The starting design is a nanobody set against a MarR family transcriptional regulator from Myxococcota, possibly just one domain of that protein.

Target sequence: MSTNDKAVAAHVLRHLARAHAKGRATRLDQLASDIGVRREDVRGVVTSLDAEGHVDARRMRLTMTGFALAASMRECHLASVRIPAPPPSQLHVA

Starting nanobody: QVQLQESGGGLVQAGGSLRLSCAASGRTFGIYPMGWFRQAPGKEREFVAAVMWDDGLTYNADSVKGRFTISRDNAKNTVSLQMNSLKPEDTAVYYCAADTRDPRTGRWTEYWGQGTQVTVSS

The two are predicted to dock like this:
């Protein structure tokens, strides 16, 4: 059963922000395990976030815009007019 | 490559204000996001504020909302952080940061300043 890609993206952003605060490197397999979804679901979401400039997929870290998005997620419905997350239909299970 | 130089740190009493500045120099691709992080003794580095590349939208961490204001001067290629109503818990080394993306390779490169100390006394 596929996980909603928008929900996965929110968990990815939050997880990477927490990893940064702890100075930890993040691996794709560990990210998938920590969120509780399949690796291919997370890979697709990370790829989309990288394409939008929110994640550096090679280093598995948030960019500056990714940090800004993560910091404002609970408020971001008011501040998200600038760079919305991609529609879930652009993400594919690998 | 981008070099970042912070200035404006110092010692201030609680309730006071400071303004940090970050001058960016060097070459890279286009306009890029810039922001501030801080690291207190014995704690991990945390996000403070960022200004986006295109239209200057800004974001602040919850802990500084209403007190800190980030701004960018594109003509001078500087980013500033106005810090008001300072508290002892704002004591930290403040780092300026920038993220750029090489359009040829898709590789992100982060740049960090060397940091400026802010100390807020009771």
């Amino acid at each position: 059963m596929s996980t909603n890609d928008k929900a996965v993206a929110a968990h990815v952003l939050r997880h990477l922000a927490r990893a940064h605060a702890k100075g930890r490197a993040t691996r794709l397999d560990q990210l998938a395990s920590d969120i509780g979804v399949r690796r291919e679901d997370v890979r697709g979401v990370v790829t989309s976030l990288d394409a939008e400039g929110h994640v550096d997929a090679r280093r598995m870290r948030l960019t500056m815009t990714g940090f800004a998005l993560a910091a404002s997620m609970r408020e971001c419905h008011l501040a998200s007019v600038r760079i919305p997350a991609p529609p879930p239909s652009q993400l594919h299970v690998a | 490559q981008v070099q970042l130089q912070e200035s404006g740190g110092g010692l201030v009493q609680a309730g006071g204000s400071l303004r940090l500045s970050c001058a960016a120099s060097g070459r890279t691709f286009g306009i890029y996001p810039m922001g501030w992080f801080r690291q207190a003794p014995g704690k991990e580095r945390e996000f403070v504020a960022a200004v986006m590349w295109d239209d200057g939208l800004t974001y602040n961490a919850d802990s500084v909302k209403g007190r800190f204001t980030i701004s960018r001067d594109n003509a001078k290629n500087t980013v500033s952080l106005q810090m008001n109503s300072l508290k002892p818990e704002d004591t930290a080394v403040y780092y300026c940061a920038a993220d750029t993306r090489d359009p040829r390779t898709g590789r992100w490169t982060e740049y960090w300043g060397q940091g400026t100390q802010v100390t807020v006394s009771s």

The nanobody binds side-on in the model, with residues numbered sequentially along each chain rather than by an antibody scheme. Its framework residues Phe37 and Phe47, along with parts of CDR1 and CDR2, cover the target helix running through Met64, Thr65, Phe67 and Ala68. CDR3 reaches over the neighboring target loop, from Gly53 to Thr63. All structures and binding effects here are computed predictions, not laboratory measurements.

Each mutant changes the nanobody and is compared with the parent, the best design so far.

## Mutant 1: Y59L, D99V, W108Y

Y59L in CDR2, with D99V and W108Y in CDR3, scores below the parent. In the parent, Tyr59 rests on target Ala68, Asp99 hydrogen-bonds to the backbone of target Met64, and Trp108 covers target Gly53, Asp56 and Thr63. Valine cannot make that side-chain bond, and the other replacements are smaller. The mutant cannot be placed reliably, so blame is hard to assign.

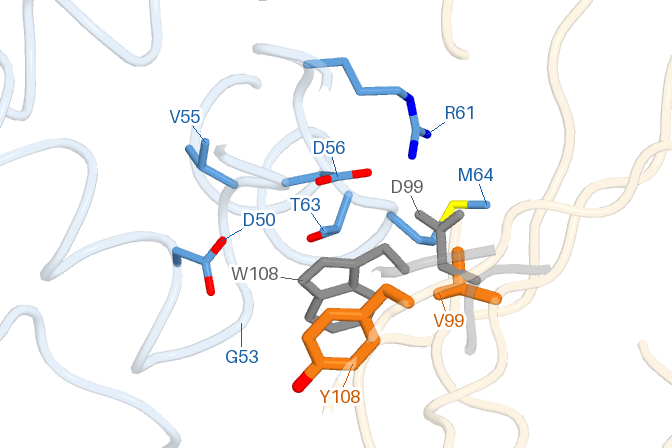
W108Y and D99V overlaid on the parent's pose near target Asp56, Thr63 and Met64, with old side chains gray, new ones orange and target residues blue. Dashes in these pictures mark polar contacts in a single prediction; the description keeps to bonds found in a majority of the models.

## Mutant 2: W53L, W108Y, E110M

Combining W53L in CDR2 with W108Y and E110M in CDR3 underperforms in silico. The binder's Trp53 has no lasting contact to lose, but methionine cannot keep Glu110's salt bridge to target Arg61, and the ring at 108 shrinks again. No dependable pose emerges.

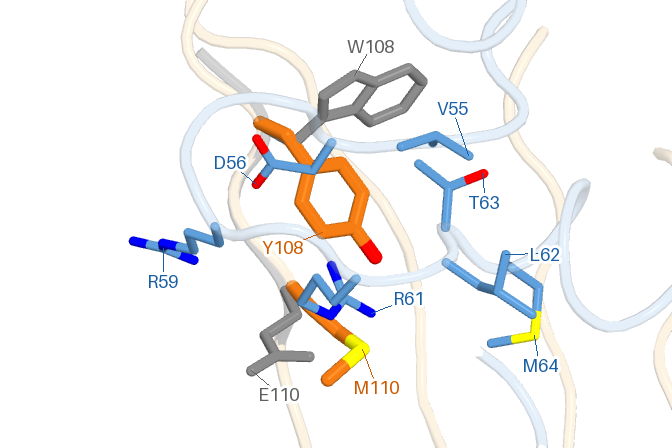
W108Y and E110M overlaid on the parent's pose near target Asp56, Arg61 and Thr63.

## Mutant 3: M52D, W108R

M52D in CDR2 plus W108R in CDR3 is inferior by the score. Met52 lies against target Thr65 and Trp108 against the target loop. Both become charged, which probably suits close packing poorly, and the binding mode turns uncertain.

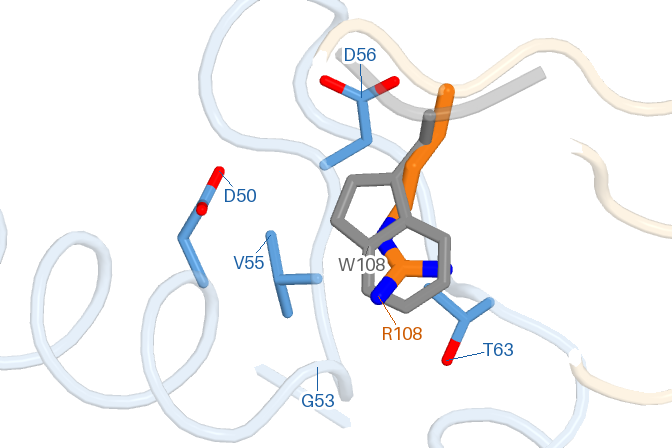
W108R beside target Asp50, Gly53, Asp56 and Thr63.

## Mutant 4: P33A, R107D

With P33A in CDR1 and R107D in CDR3, the mutant scores above the parent. Pro33 sat against target Met64 and Thr65, whereas alanine only grazes Met64, and the binder's Tyr59 now reaches Thr65. Arg107 brushed target Arg58, a like charge, while aspartate forms a salt bridge with it. Relief of that repulsion may help, though the two changes cannot be separated. Both are carried forward.

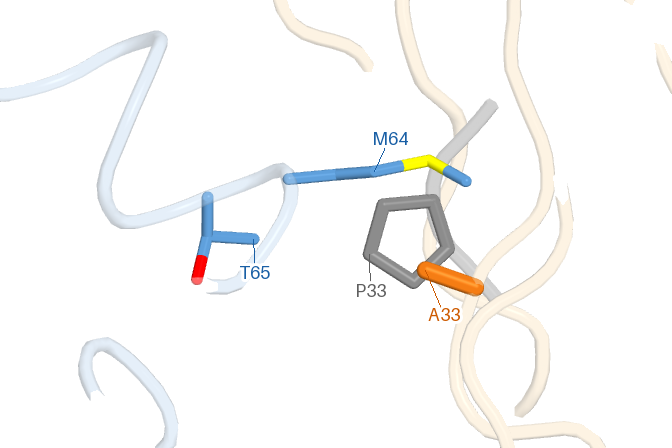
P33A beside target Met64 and Thr65.

## Mutant 5: A33V, R101F

A33V in CDR1 and R101F in CDR3 score far below the new parent. Phenylalanine cannot replace Arg101's salt bridge to target Asp50, and branched valine needs more room than alanine beside target Met64. Either could explain why the model finds no convincing placement.

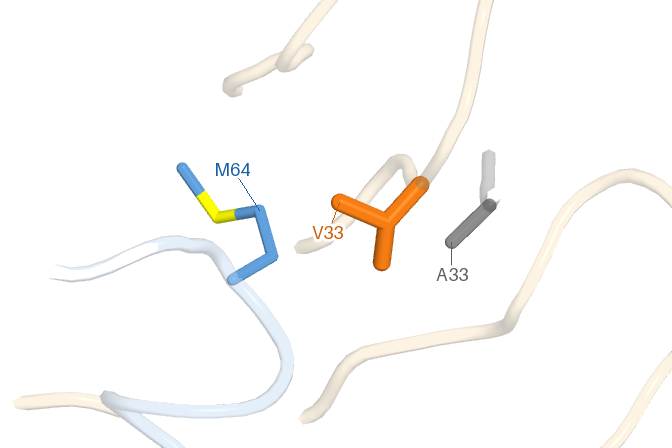
A33V next to target Met64.

## Mutant 6: G35N, D107S

G35N in CDR1, paired with D107S in CDR3, underperforms the parent in silico. Gly35 only skimmed target Met64, while asparagine hydrogen-bonds to target Thr65. Ser107 holds target Arg58 by a hydrogen bond instead of a salt bridge. Some other contacts appear, but the binder's Phe37 and Phe47 leave target Phe67, and its Ala50 leaves Met64. The new polar bonds may not repay that lost hydrophobic packing.

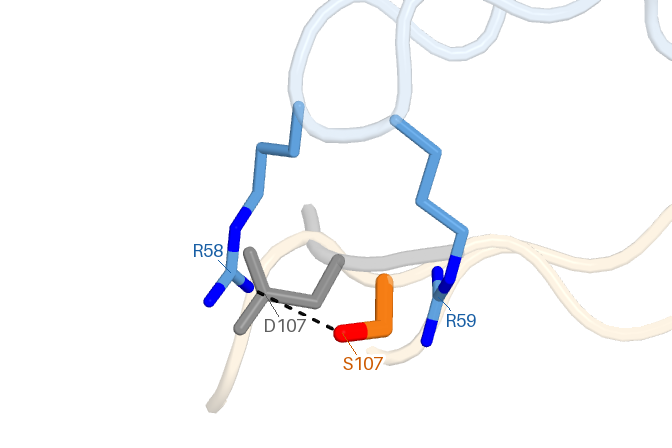
D107S with target Arg58 and Arg59.

## Mutant 7: D99I, R101H, D107Y

Three CDR3 changes, D99I, R101H and D107Y, prove far inferior by the score. In this parent the original residues form salt bridges with target Arg61, Asp50 and Arg58, respectively. The replacements are largely uncharged, and isoleucine also lacks the group that bonds to target Met64's backbone. The pose is no longer well defined.

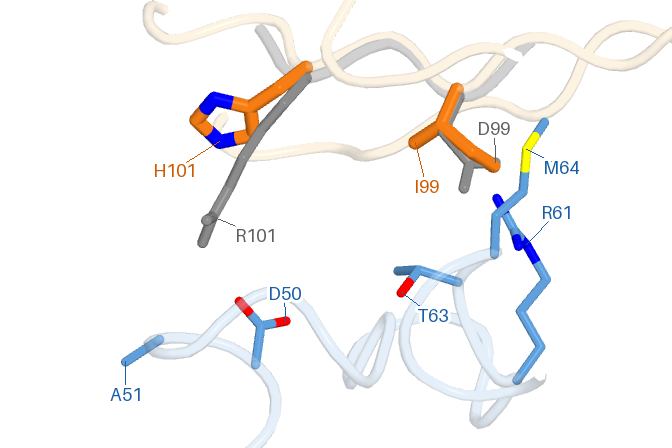
D99I and R101H overlaid on the parent's pose near target Asp50, Arg61 and Met64.

## Mutant 8: Y32G, A98I

Y32G in CDR1 with A98I in CDR3 scores below the parent. Tyr32 leaned on target Gly53, but glycine merely grazes target Thr65. Isoleucine at 98 touches target Met64 as faintly as alanine did, so its bulk buys little. The binder's Tyr59 loses Thr65, and new framework contacts with target His20 and Lys22 apparently do not compensate.

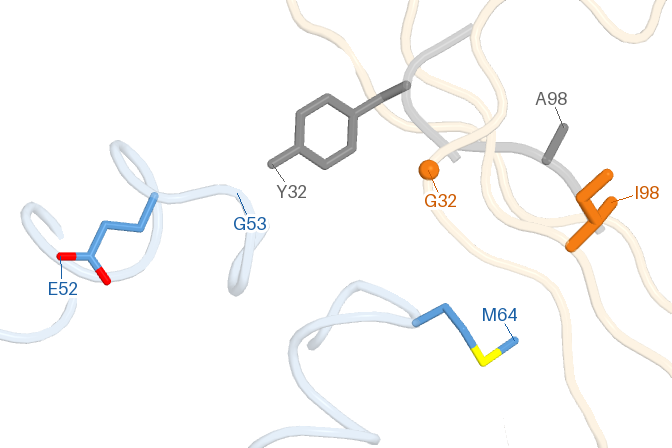
Y32G and A98I with target Glu52, Gly53 and Met64.

## Mutant 9: D99Y, T109I

The CDR3 pair D99Y and T109I underperforms badly in silico. Thr109 only brushes target Arg59 and Arg61, while Asp99 bonds to both Arg61 and the Met64 backbone. A bulky ring in place of that short carboxylate is the likelier problem, but without a trustworthy pose this remains an inference.

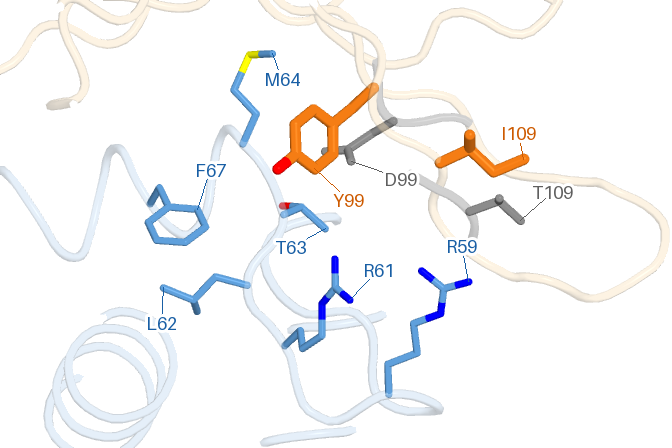
D99Y and T109I near target Arg59, Arg61 and Met64.

## Mutant 10: Y32N, D107Q

Y32N in CDR1 and D107Q in CDR3 outperform the parent in silico. Asn32 swaps tyrosine's packing against target Gly53 for a hydrogen bond to its backbone, a natural partner for an amide. Gln107 gives up the salt bridge and only grazes target Arg58, but the backbone of the binder's Thr105 now bonds to that arginine. The binder's Phe47 and Tyr59 also gain target Met64 and Leu69, respectively. The bridge at 107 thus looks dispensable, and both changes join the parent.

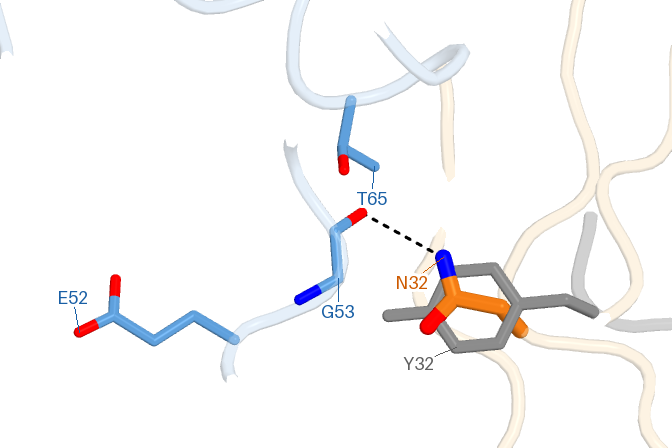
Y32N beside target Glu52, Gly53 and Thr65.

## Mutant 11: Y59N, G106W

Y59N in CDR2 plus G106W in CDR3 scores far below the parent. Tyr59 spanned target Thr65, Ala68 and Leu69, whereas the shorter asparagine reaches only Ala68. Gly106 skimmed target Arg58, and tryptophan finds no lasting partner. Despite a few gains elsewhere, the hydrogen bonds from the binder's Asn32 and Thr105 disappear, perhaps because the loops sit differently.

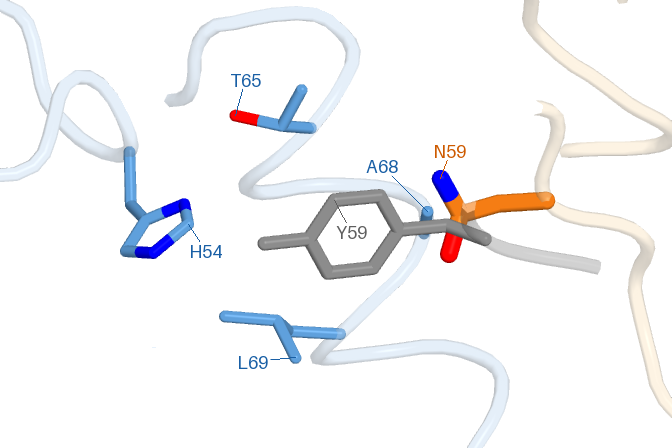
Y59N with target Thr65, Ala68 and Leu69.

## Mutant 12: I31L, G106L

I31L in CDR1 with G106L in CDR3 is far inferior by the score. Ile31 makes no consistent target contact and Gly106 only a faint one, so lost contacts hardly explain the unresolved pose. Glycine permits backbone angles that other residues resist, and CDR3 may need that freedom.

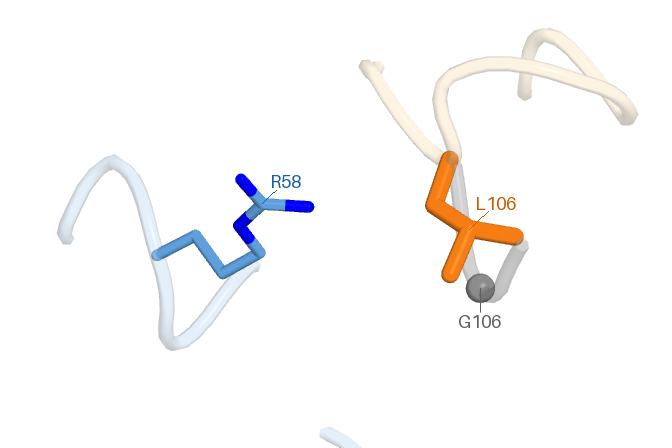
G106L next to target Arg58.

## Mutant 13: I31L, L57R, E110L

I31L in CDR1, L57R in CDR2 and E110L in CDR3 together score above the parent. Positions 31 and 57 make no persistent target contact before or after. Glu110 had a salt bridge to target Arg59 but also sat near the like-charged target Asp56. Leucine drops both and lightly touches target Met64 and Phe67, possibly a better match for that greasy surface.

The binder's Ala33, Glu44 and Trp112 gain contacts with target Met64, Ala21 and His20, respectively, while Asn32's hydrogen bond and two packing contacts go. No single change can take the credit, and all three are kept. The tolerance of I31L here also points to G106L as the previous mutant's problem.

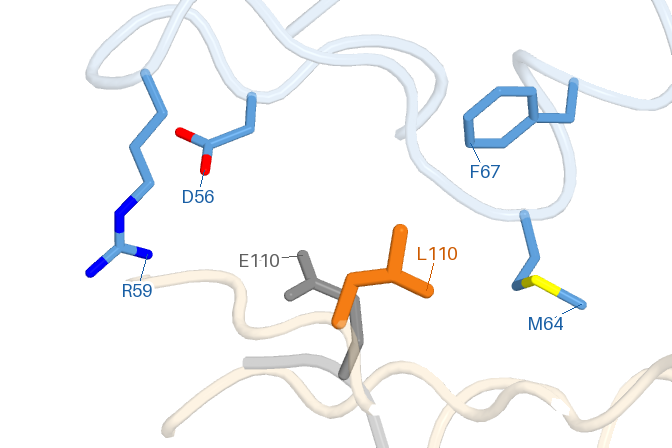
E110L among target Asp56, Arg59, Met64 and Phe67.

## Mutant 14: A33Y, D99N, T105S

A33Y in CDR1, with D99N and T105S in CDR3, falls far below the parent's score. Ala33 and Asp99 both press on target Met64, so tyrosine may crowd the spot, while asparagine keeps aspartate's shape but not its charge. Thr105 bonds to target Arg58 through its backbone, which serine could also do. No reliable pose is available to test these ideas.

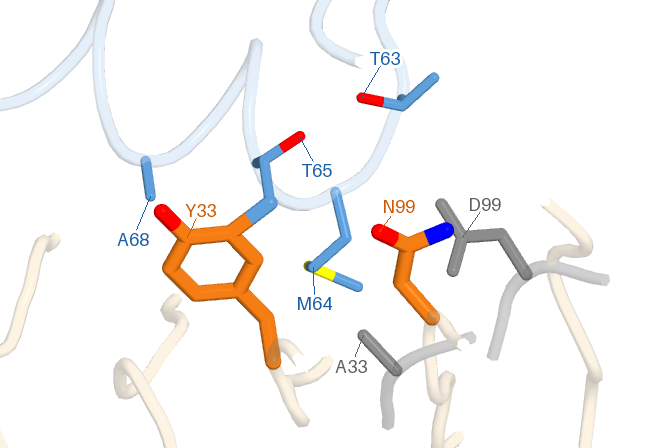
A33Y and D99N around target Thr63, Met64 and Thr65.

## Mutant 15: D99L, W108F

D99L and W108F, both in CDR3, underperform by a wide margin in silico. Leucine's side chain cannot hydrogen-bond to target Met64, and phenylalanine offers less surface than tryptophan to target Gly53, Asp56 and Thr63. The model again fails to settle on a placement.

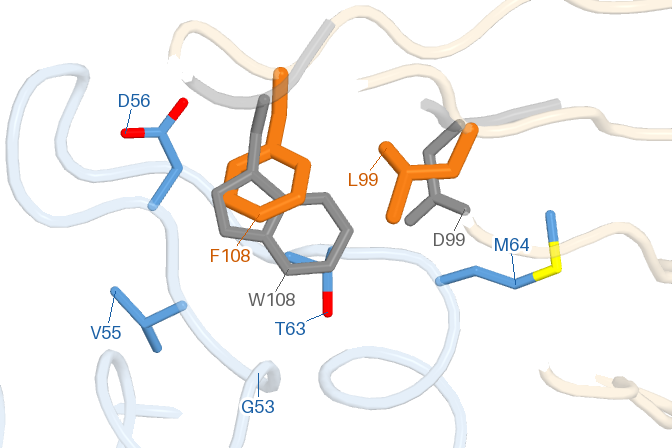
W108F and D99L near target Gly53, Asp56, Thr63 and Met64.

## Mutant 16: A33L, A97I, R101Y

A33L in CDR1, plus A97I and R101Y in CDR3, is far inferior by the score. Both alanines already touch target Met64, so larger side chains may overfill the space around it. Tyrosine also forfeits Arg101's salt bridge to target Asp50. The resulting pose is too uncertain to read.

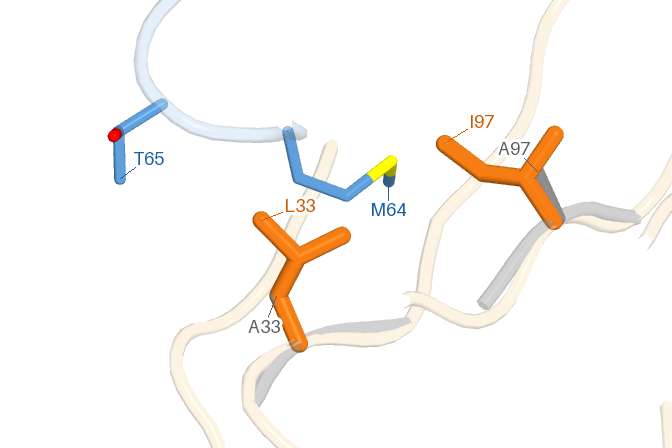
A33L and A97I overlaid on the parent's pose beside target Met64 and Thr65.

## Mutant 17: Y59P, L110P

Two prolines, Y59P in CDR2 and L110P in CDR3, score far below the parent. Position 59 keeps target Ala68 but loses Thr65, and position 110 moves from the edge of target Met64 and Phe67 onto Arg59. The whole pose shifts, plausibly because proline restricts the backbone and removes its hydrogen-bond donor.

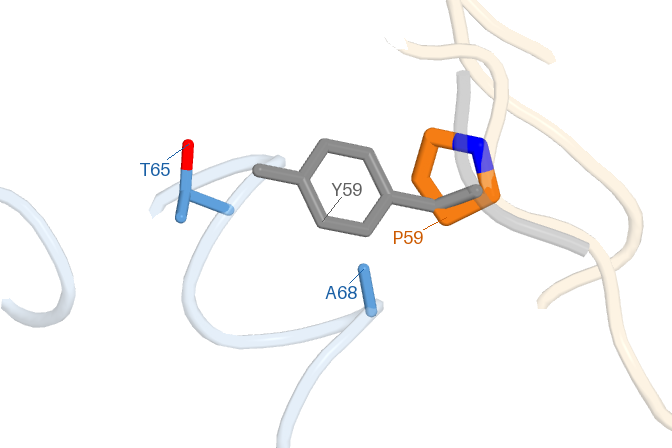
Y59P beside target Thr65 and Ala68.

## Mutant 18: A50I, R101V, T105P

A50I in CDR2, with R101V and T105P in CDR3, underperforms in silico. The binder's Ala50 only grazed target Met64, while isoleucine nestles against Met64, Thr65 and Ala68. However, its Phe47 loses target Phe67 and Tyr59 loses Thr65. Val101 abandons the salt bridge to target Asp50, and Pro105 loses the backbone bond to target Arg58. The added packing seems insufficient to offset these losses.

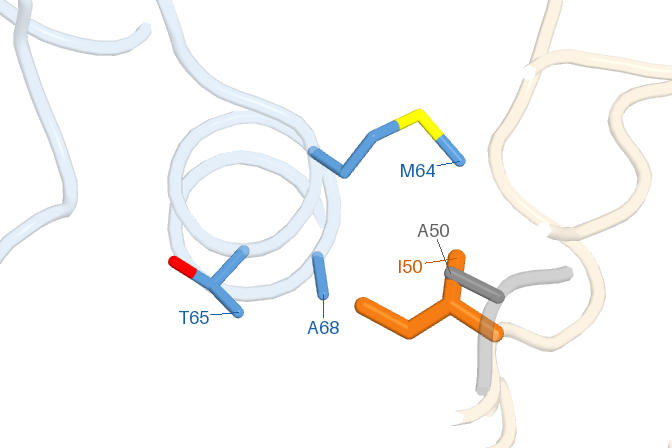
A50I against target Met64, Thr65 and Ala68.

## Mutant 19: G30S, T109S

G30S in CDR1 and T109S in CDR3 score about level with the parent. Position 30 has no regular target contact either way, and serine at 109 gives up only a faint touch on target Arg59. These mild, peripheral changes are not carried forward.

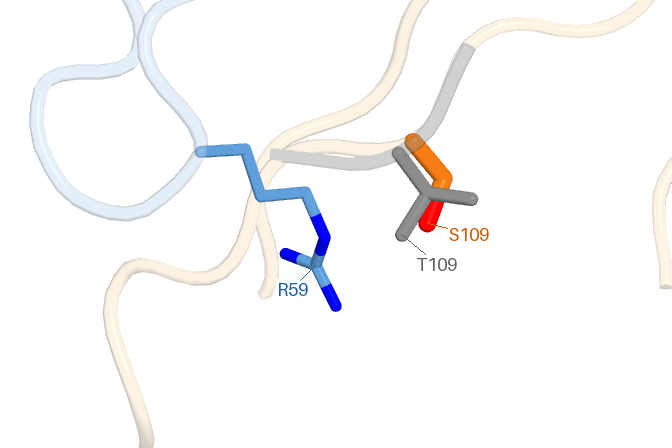
T109S near target Arg59.

## What this target wants

The best design is mutant 13, which differs from the start by I31L, Y32N, P33A, L57R, R107Q and E110L. It scores far above the starting nanobody, and its predicted interface is moderately confident.

Final nanobody: QVQLQESGGGLVQAGGSLRLSCAASGRTFGLNAMGWFRQAPGKEREFVAAVMWDDGRTYNADSVKGRFTISRDNAKNTVSLQMNSLKPEDTAVYYCAADTRDPRTGQWTLYWGQGTQVTVSS

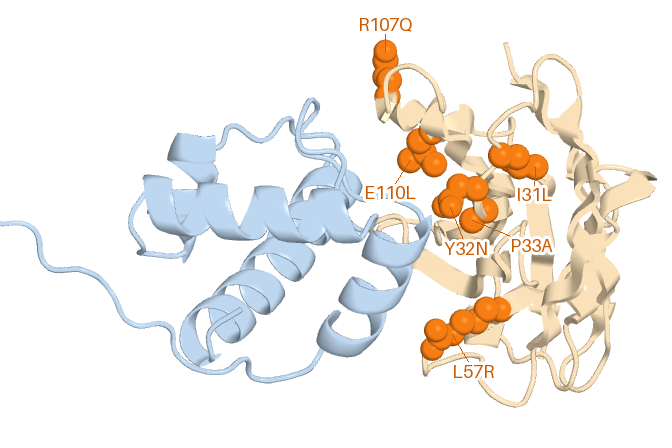
The whole final complex, with the target pale blue, the binder pale orange and side chains that differ from the start as orange spheres.

The predictions favor a close hydrophobic fit over the target's Met64 helix. On the binder, Phe37 and Phe47 cover target Phe67, Met52 and Tyr59 meet target Thr65, and small alanines at 33 and 97 flank Met64. At the edges, framework Glu44 and Trp112 touch target His20 to Lys22, and Glu46 pairs with target Arg74.

In CDR3, they favor Asp99 for the target's Met64 backbone, Arg101 for its Asp50, and the broad ring of Trp108 for its loop, with Thr105's backbone bonding to target Arg58. Every mutant replacing Asp99, Arg101 or Trp108 scores lower, although each also carries other changes.

The computed results argue against bulk at binder positions 33 and 106, shrinking Tyr59, and new contacts that come at the cost of packing against target Phe67. Charge at binder positions 107 and 110 looks optional, since the best design has neutral glutamine and leucine there.